User: How does this 85-residue minibinder sit on its target, an IclR family transcriptional regulator from Desulfovibrionaceae?

Starting design: SEFDEFISKMPPESAKAARKSFELAEELASSNGVSSSELKDMIMEKAKLAKVFLAGPESEDPDVYFMAFVIALFIILARLILPSL

Target: MSRPERRNQLSRCITLMTALAPHIVSGLSVTELSQKAGLPASVVCRDMEELKAVGWAEKLESGRWSLTTKPISLAVACDLALKTARERQDDFKRNVTAGGFRLMEK

The predicted pose of the binder on its target:
Amino acid sequence: MSRPERRNQLSRCITLMTALAPHIVSGLSVTELSQKAGLPASVVCRDMEELKAVGWAEKLESGRWSLTTKPISLAVACDLALKTARERQDDFKRNVTAGGFRLMEK
Amino acid sequence: SEFDEFISKMPPESAKAARKSFELAEELASSNGVSSSELKDMIMEKAKLAKVFLAGPESEDPDVYFMAFVIALFIILARLILPSL
Repeated sequence: MSRPERRNQLSRCITLMTALAPHIVSGLSVTELSQKAGLPASVVCRDMEELKAVGWAEKLESGRWSLTTKPISLAVACDLALKTARERQDDFKRNVTAGGFRLMEK
Repeated sequence: SEFDEFISKMPPESAKAARKSFELAEELASSNGVSSSELKDMIMEKAKLAKVFLAGPESEDPDVYFMAFVIALFIILARLILPSL
């Protein structure tokens, strides 16, 4: 099994998910995904089945593909985690600055 | 540019995927009145934080740059999607 093939599949799936983002209500057909991502339809079908298998995509009643809420919820959780980490860094900088000011008082 | 420099640190195939994904994200940004320049700035703010979170400020691992970019991209896409719903 080739590691370049695995890396290529990850890159393709990122591109397919991004193409789907503006269309989460109606979804996109395999033909539309193929055109937007610049990938053969057979590759799109295989990659979308893999995303479905992990619960990140679903095939709608129309036969079109869409994202589930899982990748969206993950993105929201990641955003919150980054904001929390930034706030702790800012608090540290503020406390260090205040401490330095007190050390210079005389 | 800061955006182009960040992408240039990725493996070549990852950089190509990042640029293609950015082009696709511009469609959603345009629908929300967000220019390409604004989209780049929004992504870079999150990507720099994500890169530090994943591996620290001193890491130059090309895979970390791609992962940080992907995290940032999806955070911004989610923000654009949610206000539209």

Model: Binder helices 2 and 4 cover the target's Ile14, Met17, Thr18 and Ala21, while helices 3 and 4 meet its Asp79 and Leu82. All structures and outcomes here come from a model's prediction of the interface, not from measurement. Each step alters the template, meaning the best binder so far.

User: What about leucine in place of Ala25, methionine in place of Leu77 and aspartate in place of Ile81?

Model: Ala25 grazes target Thr18, Leu77 covers target Thr18 and Ala21, and Ile81 meets target Ala21 and Ile24. The variant scores far below the template, with no reliable placement. Burying aspartate may contribute.

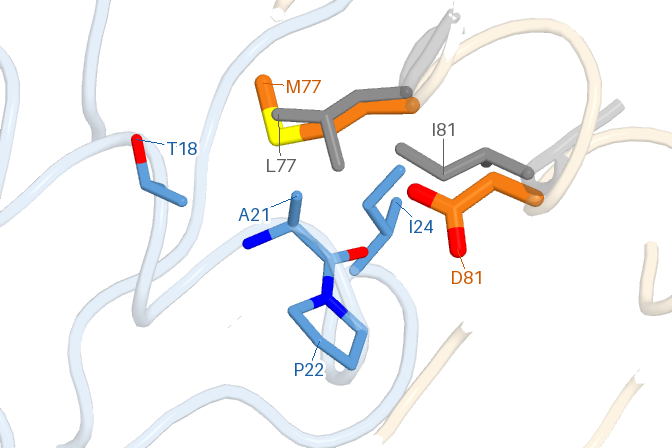
Methionine in place of Leu77 and aspartate in place of Ile81 near target Thr18, Ala21 and Ile24, with old side chains gray, new ones orange and target residues blue. Throughout, dashed lines are the polar contacts of just the one model drawn; the description keeps to bonds found in a majority of the models.

User: And glutamate in place of Lys20, valine in place of Ala25 and arginine in place of Lys46?

Model: Lys20 hydrogen-bonds to target Lys36's backbone, Ala25 grazes target Thr18, and Lys46 pairs with target Asp79. The calculation strongly disfavors this set and leaves its position uncertain. Glutamate cannot donate that hydrogen bond, one possible cause.

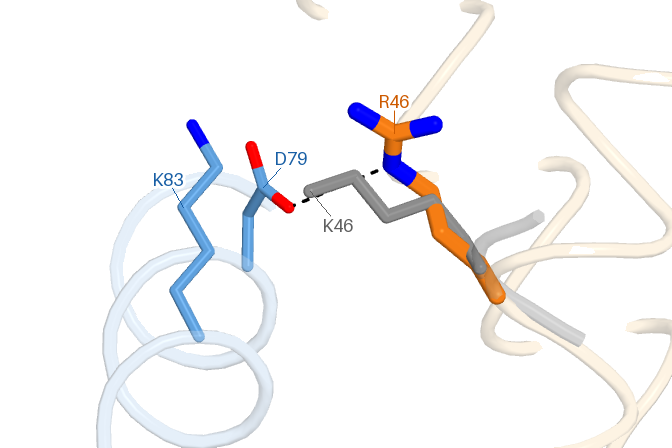
Arginine in place of Lys46, beside target Asp79 and Lys83.

User: Phenylalanine in place of Leu24 and lysine in place of Arg79?

Model: Leu24 touches target Thr15, Ala19 and Lys36, and Arg79 pairs with target Asp79. This design outperforms the template in silico and replaces it. Phe24 covers target Thr18, Ala19 and Lys36, while Lys79 keeps the salt bridge. The broader ring may fit this patch better, though neither substitution is isolated.

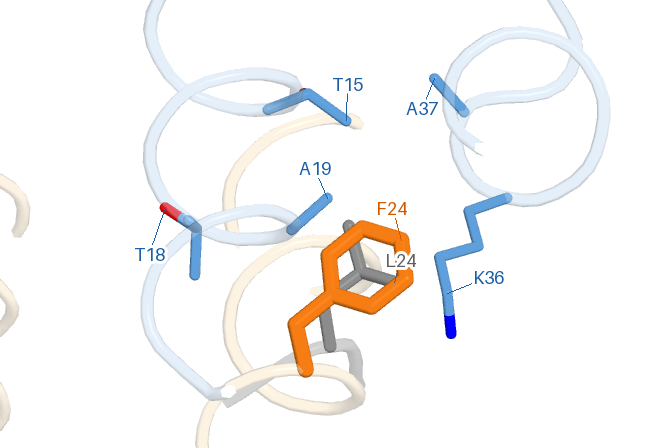
Phenylalanine in place of Leu24, among target Thr18, Ala19 and Lys36.

User: Aspartate in place of Pro11, histidine in place of Ser14 and tyrosine in place of Phe66?

Model: The originals only brush the target around Arg7, Leu10 and Ser11. The combination is predicted to be beneficial and is kept. Asp11 forms a salt bridge with target Arg7, Tyr66 rests against target Ser11 and Ile14, and His14 stays peripheral. Charge pairing and closer packing plausibly both help.

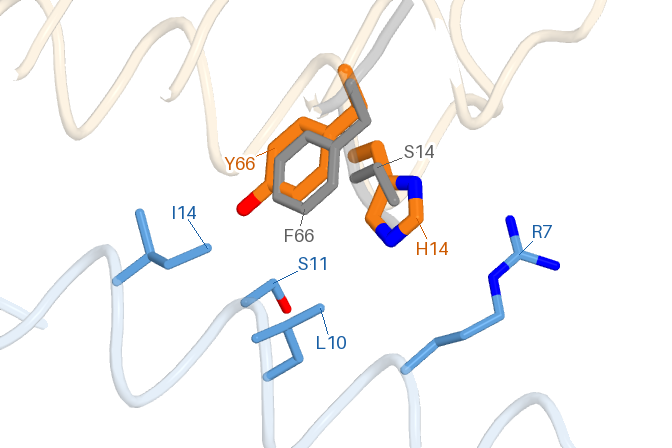
Tyrosine in place of Phe66 and histidine in place of Ser14, near target Arg7, Ser11 and Ile14.

User: Isoleucine in place of Leu28, aspartate in place of Ile71 and isoleucine in place of the binder's Leu82?

Model: Leu28 lies against target Pro22, Ile71 skims target Cys78 and Leu82, and binder Leu82 skims target Ile72 and Val76. This step scores far below the template and yields no dependable pose. A charge in nonpolar surroundings at position 71 is a likely liability.

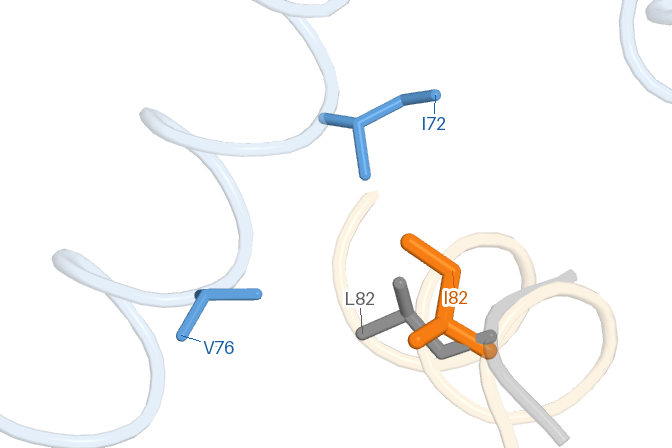
Isoleucine in place of binder Leu82, overlaid on the template's pose near target Ile72 and Val76.

User: Tyrosine in place of Phe53, lysine in place of Tyr66 and histidine in place of Phe74?

Model: Phe53 contacts target Leu82 and Ala85, Tyr66 target Ser11 and Ile14, and Phe74 target Ile14, Met17 and Thr18. The trio is predicted to be strongly deleterious. Its placement is unresolved, but greater polarity probably suits these patches poorly.

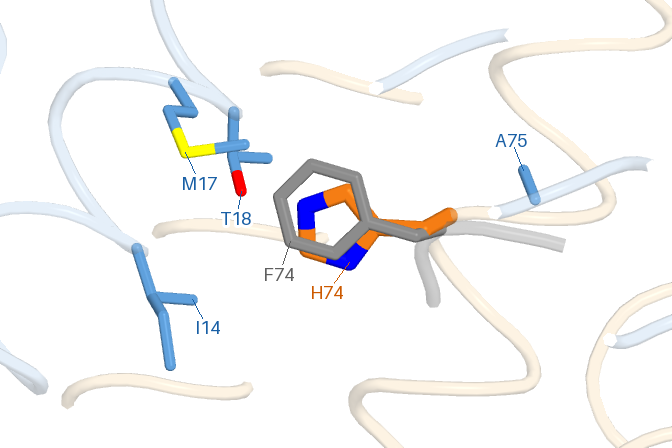
Histidine in place of Phe74, by target Ile14, Met17 and Thr18.

User: Lysine in place of Asp11, arginine in place of Val70 and glutamine in place of Ile75?

Model: Asp11 pairs with target Arg7, Val70 touches target Ile14, and Ile75 meets target Cys78 and Asp79. The variant greatly underperforms in silico, without a settled pose. Repulsion from target Arg7 and lost nonpolar packing could both matter.

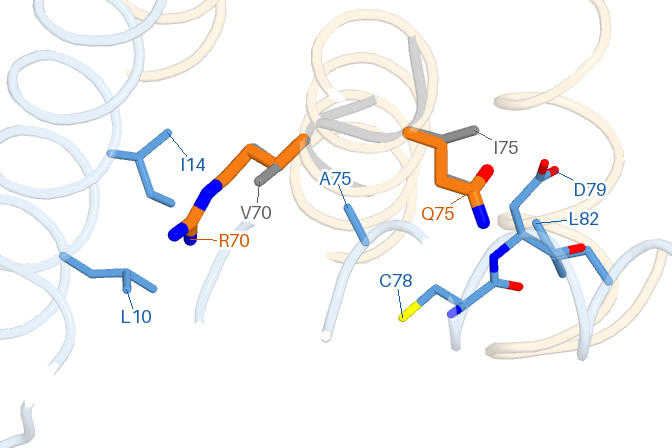
Glutamine in place of Ile75 and arginine in place of Val70, overlaid on the template's pose near target Ile14, Cys78 and Asp79.

User: Threonine in place of Ala25, aspartate in place of Glu45, alanine in place of Leu49 and tryptophan in place of Phe53?

Model: Ala25 now lacks a steady contact, Glu45 and Leu49 engage target Arg86, and Phe53 meets target Leu82 and Ala85. The calculation favors this design, which becomes the template. Trp53 and Ala50 rest on target Leu82, and both contacts with target Arg86 disappear. Those seem dispensable, but the contacts do not clearly explain the gain.

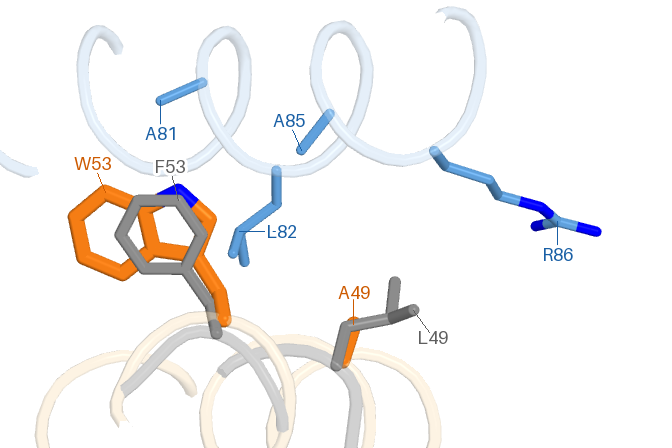
Tryptophan in place of Phe53 and alanine in place of Leu49, near target Leu82, Ala85 and Arg86.

User: Tyrosine in place of Glu27, serine in place of Tyr66 and isoleucine in place of Ala78?

Model: Glu27 engages target Pro22, His23 and Lys36, Tyr66 covers target Ser11 and Ile14, and Ala78 grazes target Ile72, Ala75 and Val76. The result scores far below the template, with no trustworthy pose. Lost polar bonds, lost packing or crowding could each be responsible.

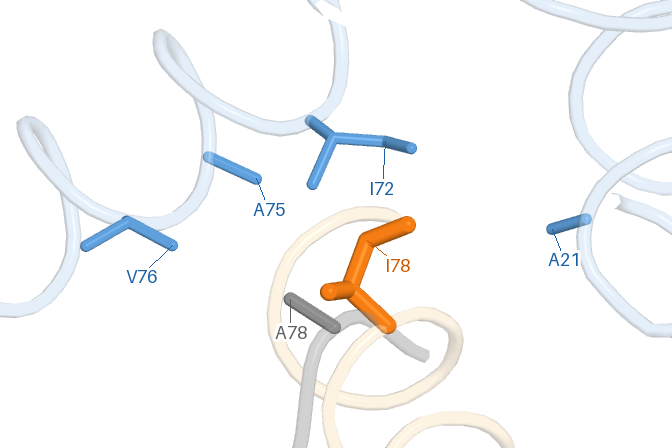
Isoleucine in place of Ala78, facing target Ile72, Ala75 and Val76.

User: Arginine in place of Lys46 and tyrosine in place of Ile75?

Model: Both originals contact target Asp79, and Ile75 also meets target Cys78. The pair is heavily disfavored by the calculation and cannot be placed reliably. Two larger side chains may overcrowd this spot.

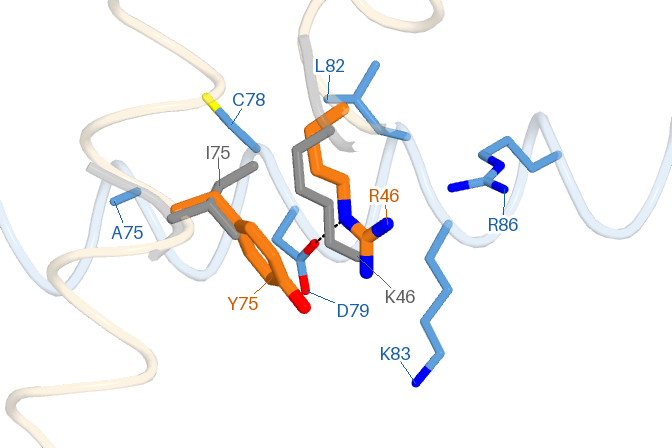
Arginine in place of Lys46 and tyrosine in place of Ile75, around target Cys78 and Asp79.

User: Lysine in place of Phe24, leucine in place of Phe74 and leucine in place of Ala78?

Model: Phe24 covers target Thr18, Ala19 and Lys36, Phe74 covers target Met17 and Thr18, and Ala78 sits near target Ala75. These substitutions are predicted to be highly deleterious. No clear pose emerges, perhaps because both rings around target Thr18 are gone.

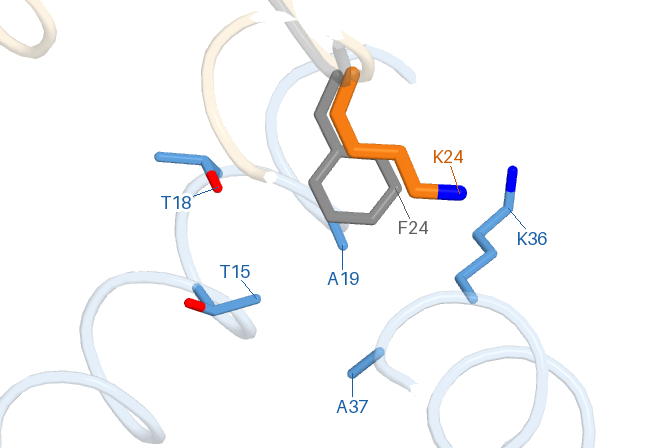
Lysine in place of Phe24, overlaid on the template's pose near target Thr18, Ala19 and Lys36.

User: Aspartate in place of both Glu13 and His14, leucine in place of Trp53 and threonine in place of Ile75?

Model: Glu13 brushes target Asn8, His14 touches target Arg7, Trp53 target Leu82, and Ile75 target Cys78 and Asp79. The design underperforms in silico by a wide margin. Asp14 pairs with target Arg3 and Arg7, but Asp11 loses its salt bridge. Leu53 and Thr75 keep their predecessors' partners, though these smaller side chains probably bury less nonpolar surface.

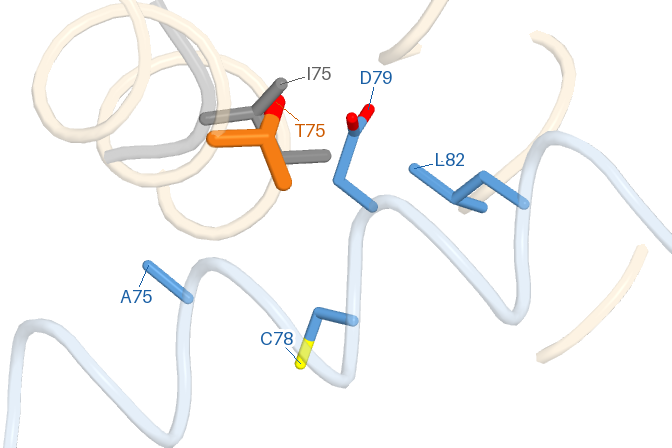
Threonine in place of Ile75, beside target Cys78 and Asp79.

User: Tyrosine in place of Met67 and arginine in place of Pro83?

Model: Met67 only skims target Leu10, and Pro83 has no steady partner. This variant scores above the template and is carried forward. Tyr67 settles against target Leu10 and His14 hydrogen-bonds to target Arg7, while Arg83 makes no lasting contact. The ring's packing may help, as may removing proline from a helix.

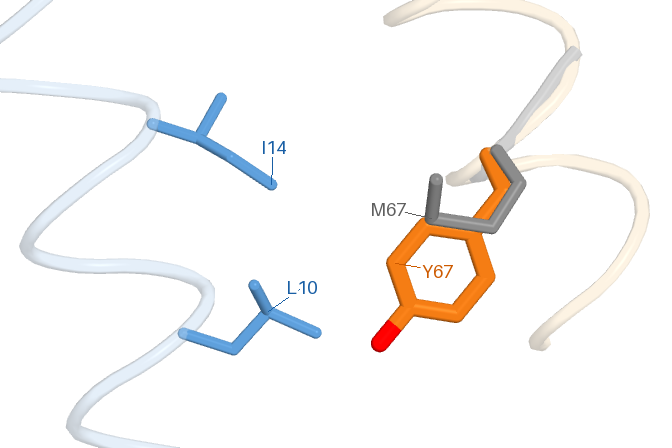
Tyrosine in place of Met67, near target Leu10 and Ile14.

User: Glutamate in place of Leu28 and proline in place of Phe74?

Model: Leu28 touches target Pro22, and Phe74 target Met17 and Thr18. The calculation sharply disfavors the pair and finds no convincing pose. Both nonpolar side chains are lost, and proline probably distorts helix 4.

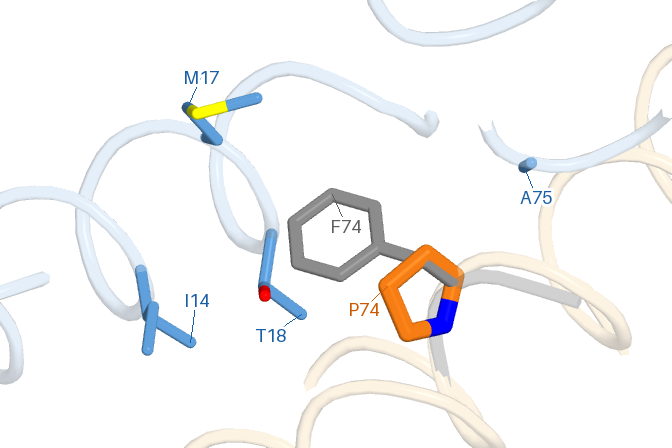
Proline in place of Phe74, by target Met17 and Thr18.

User: Tyrosine in place of both Lys46 and Ile75, valine in place of Asp63 and phenylalanine in place of Tyr67?

Model: Lys46 and Ile75 engage target Asp79, Asp63 pairs with target Arg7, and Tyr67 meets target Leu10. The set scores far below the template, its placement uncertain. Losing two salt bridges is a plausible cause, alongside extra bulk at position 75.

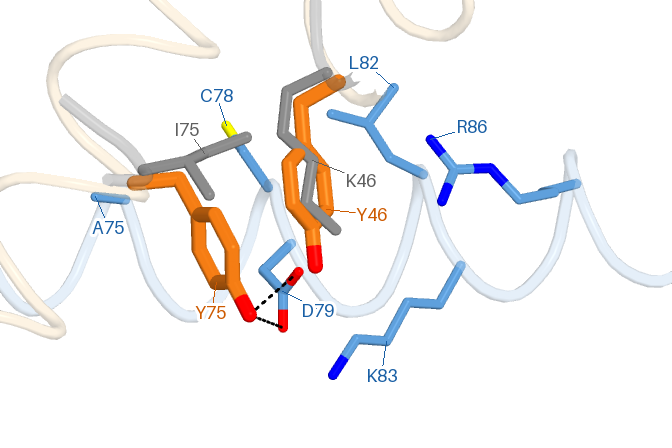
Tyrosine in place of both Ile75 and Lys46, around target Cys78, Asp79 and Lys83.

User: Tryptophan in place of His14 and histidine in place of Ala17?

Model: His14 hydrogen-bonds to target Arg7, and Ala17 grazes target Thr15. This step is predicted to be deleterious. Both new rings touch target Ser11, and Trp14 also reaches target Arg3 and Arg7. However, Asp11 loses its salt bridge and Tyr66 and Tyr67 lose packing, suggesting that the added bulk displaces useful neighbors.

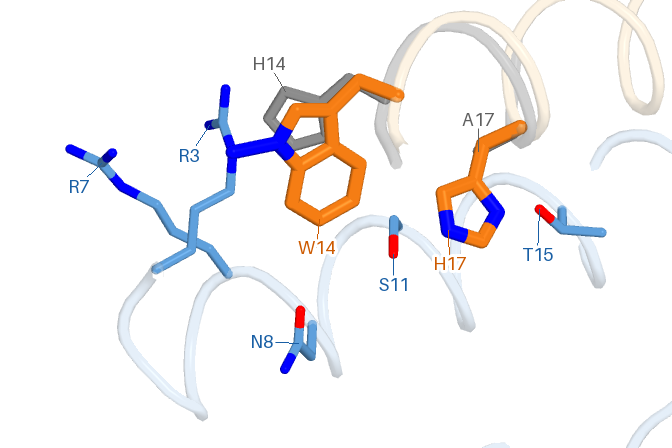
Tryptophan in place of His14 and histidine in place of Ala17, near target Arg3, Arg7 and Ser11.

User: Glycine in place of Lys46, tryptophan in place of Tyr67 and methionine in place of the binder's Leu82?

Model: Lys46 pairs with target Asp79, Tyr67 meets target Leu10, and binder Leu82 brushes target Val76. The variant underperforms in silico. Trp67 spans target Leu10 and Ile14, Tyr66 loses the latter, and Gly46 and Met82 make no steady contact. The missing salt bridge and glycine's weak helix preference may outweigh any added packing.

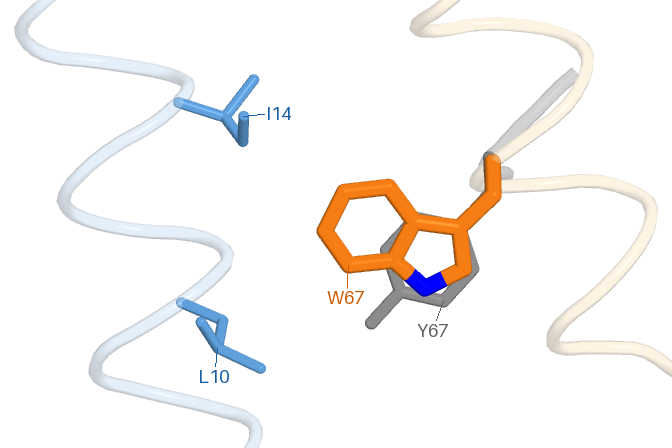
Tryptophan in place of Tyr67, near target Leu10 and Ile14.

User: Aspartate in place of Ile75 and arginine in place of Lys79?

Model: Ile75 lies against target Cys78 and Asp79, and Lys79 pairs with the latter. The pair is strongly disfavored by the calculation. Arg79 keeps the salt bridge, as in the starting design, so the likelier cause is Asp75, which trades packing for a negative charge beside target Asp79.

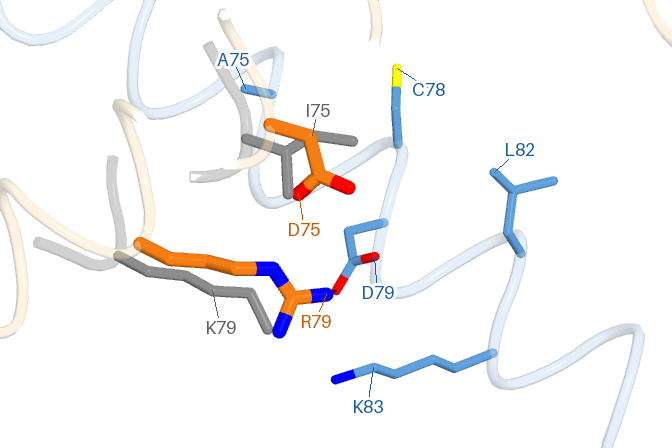
Aspartate in place of Ile75 and arginine in place of Lys79, near target Cys78, Asp79 and Lys83.

User: Which design leads overall, and what does this target want?

Model: The template that gains Tyr67 and Arg83 leads, scoring far above the start with a confidently predicted interface.

Final design: SEFDEFISKMDPEHAKAARKSFEFTEELASSNGVSSSELKDMIMDKAKAAKVWLAGPESEDPDVYYYAFVIALFIILAKLILRSL

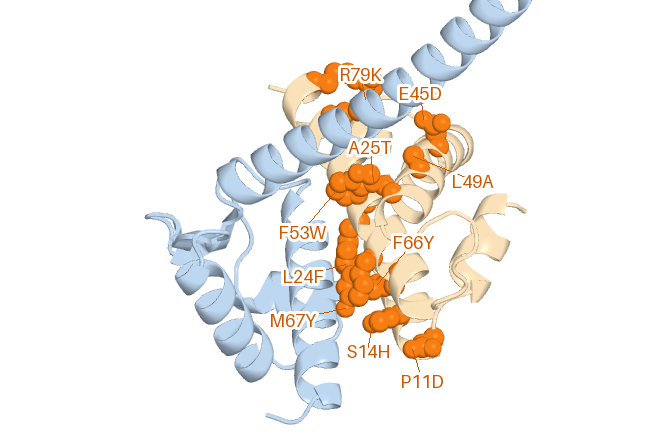
The whole final complex, with the target pale blue, the binder pale orange and side chains that differ from the start as orange spheres.

Because the substitutions come in groups, preferences at single positions are inferences. The predictions favor a nonpolar face on binder helix 4: Val70, Phe74, Leu77 and Ile81 along the target stretch from Ile14 to Ile24, and Ile75 against target Cys78. Around it they favor aromatic rings, with Phe24 on target Thr18, Trp53 on target Leu82, Tyr66 on target Ile14 and Tyr67 on target Leu10.

At the edges they favor complementary charges: Asp11, Glu13 and Asp63 around target Arg7, Glu27 by target Lys36, and Lys46 and Lys79 by target Asp79. They disfavor designs that put charge, polarity or proline into the nonpolar face, give up the salt bridges to target Arg7 or Asp79, or add bulk at binder positions 75 and 78 or at 14 and 17 together.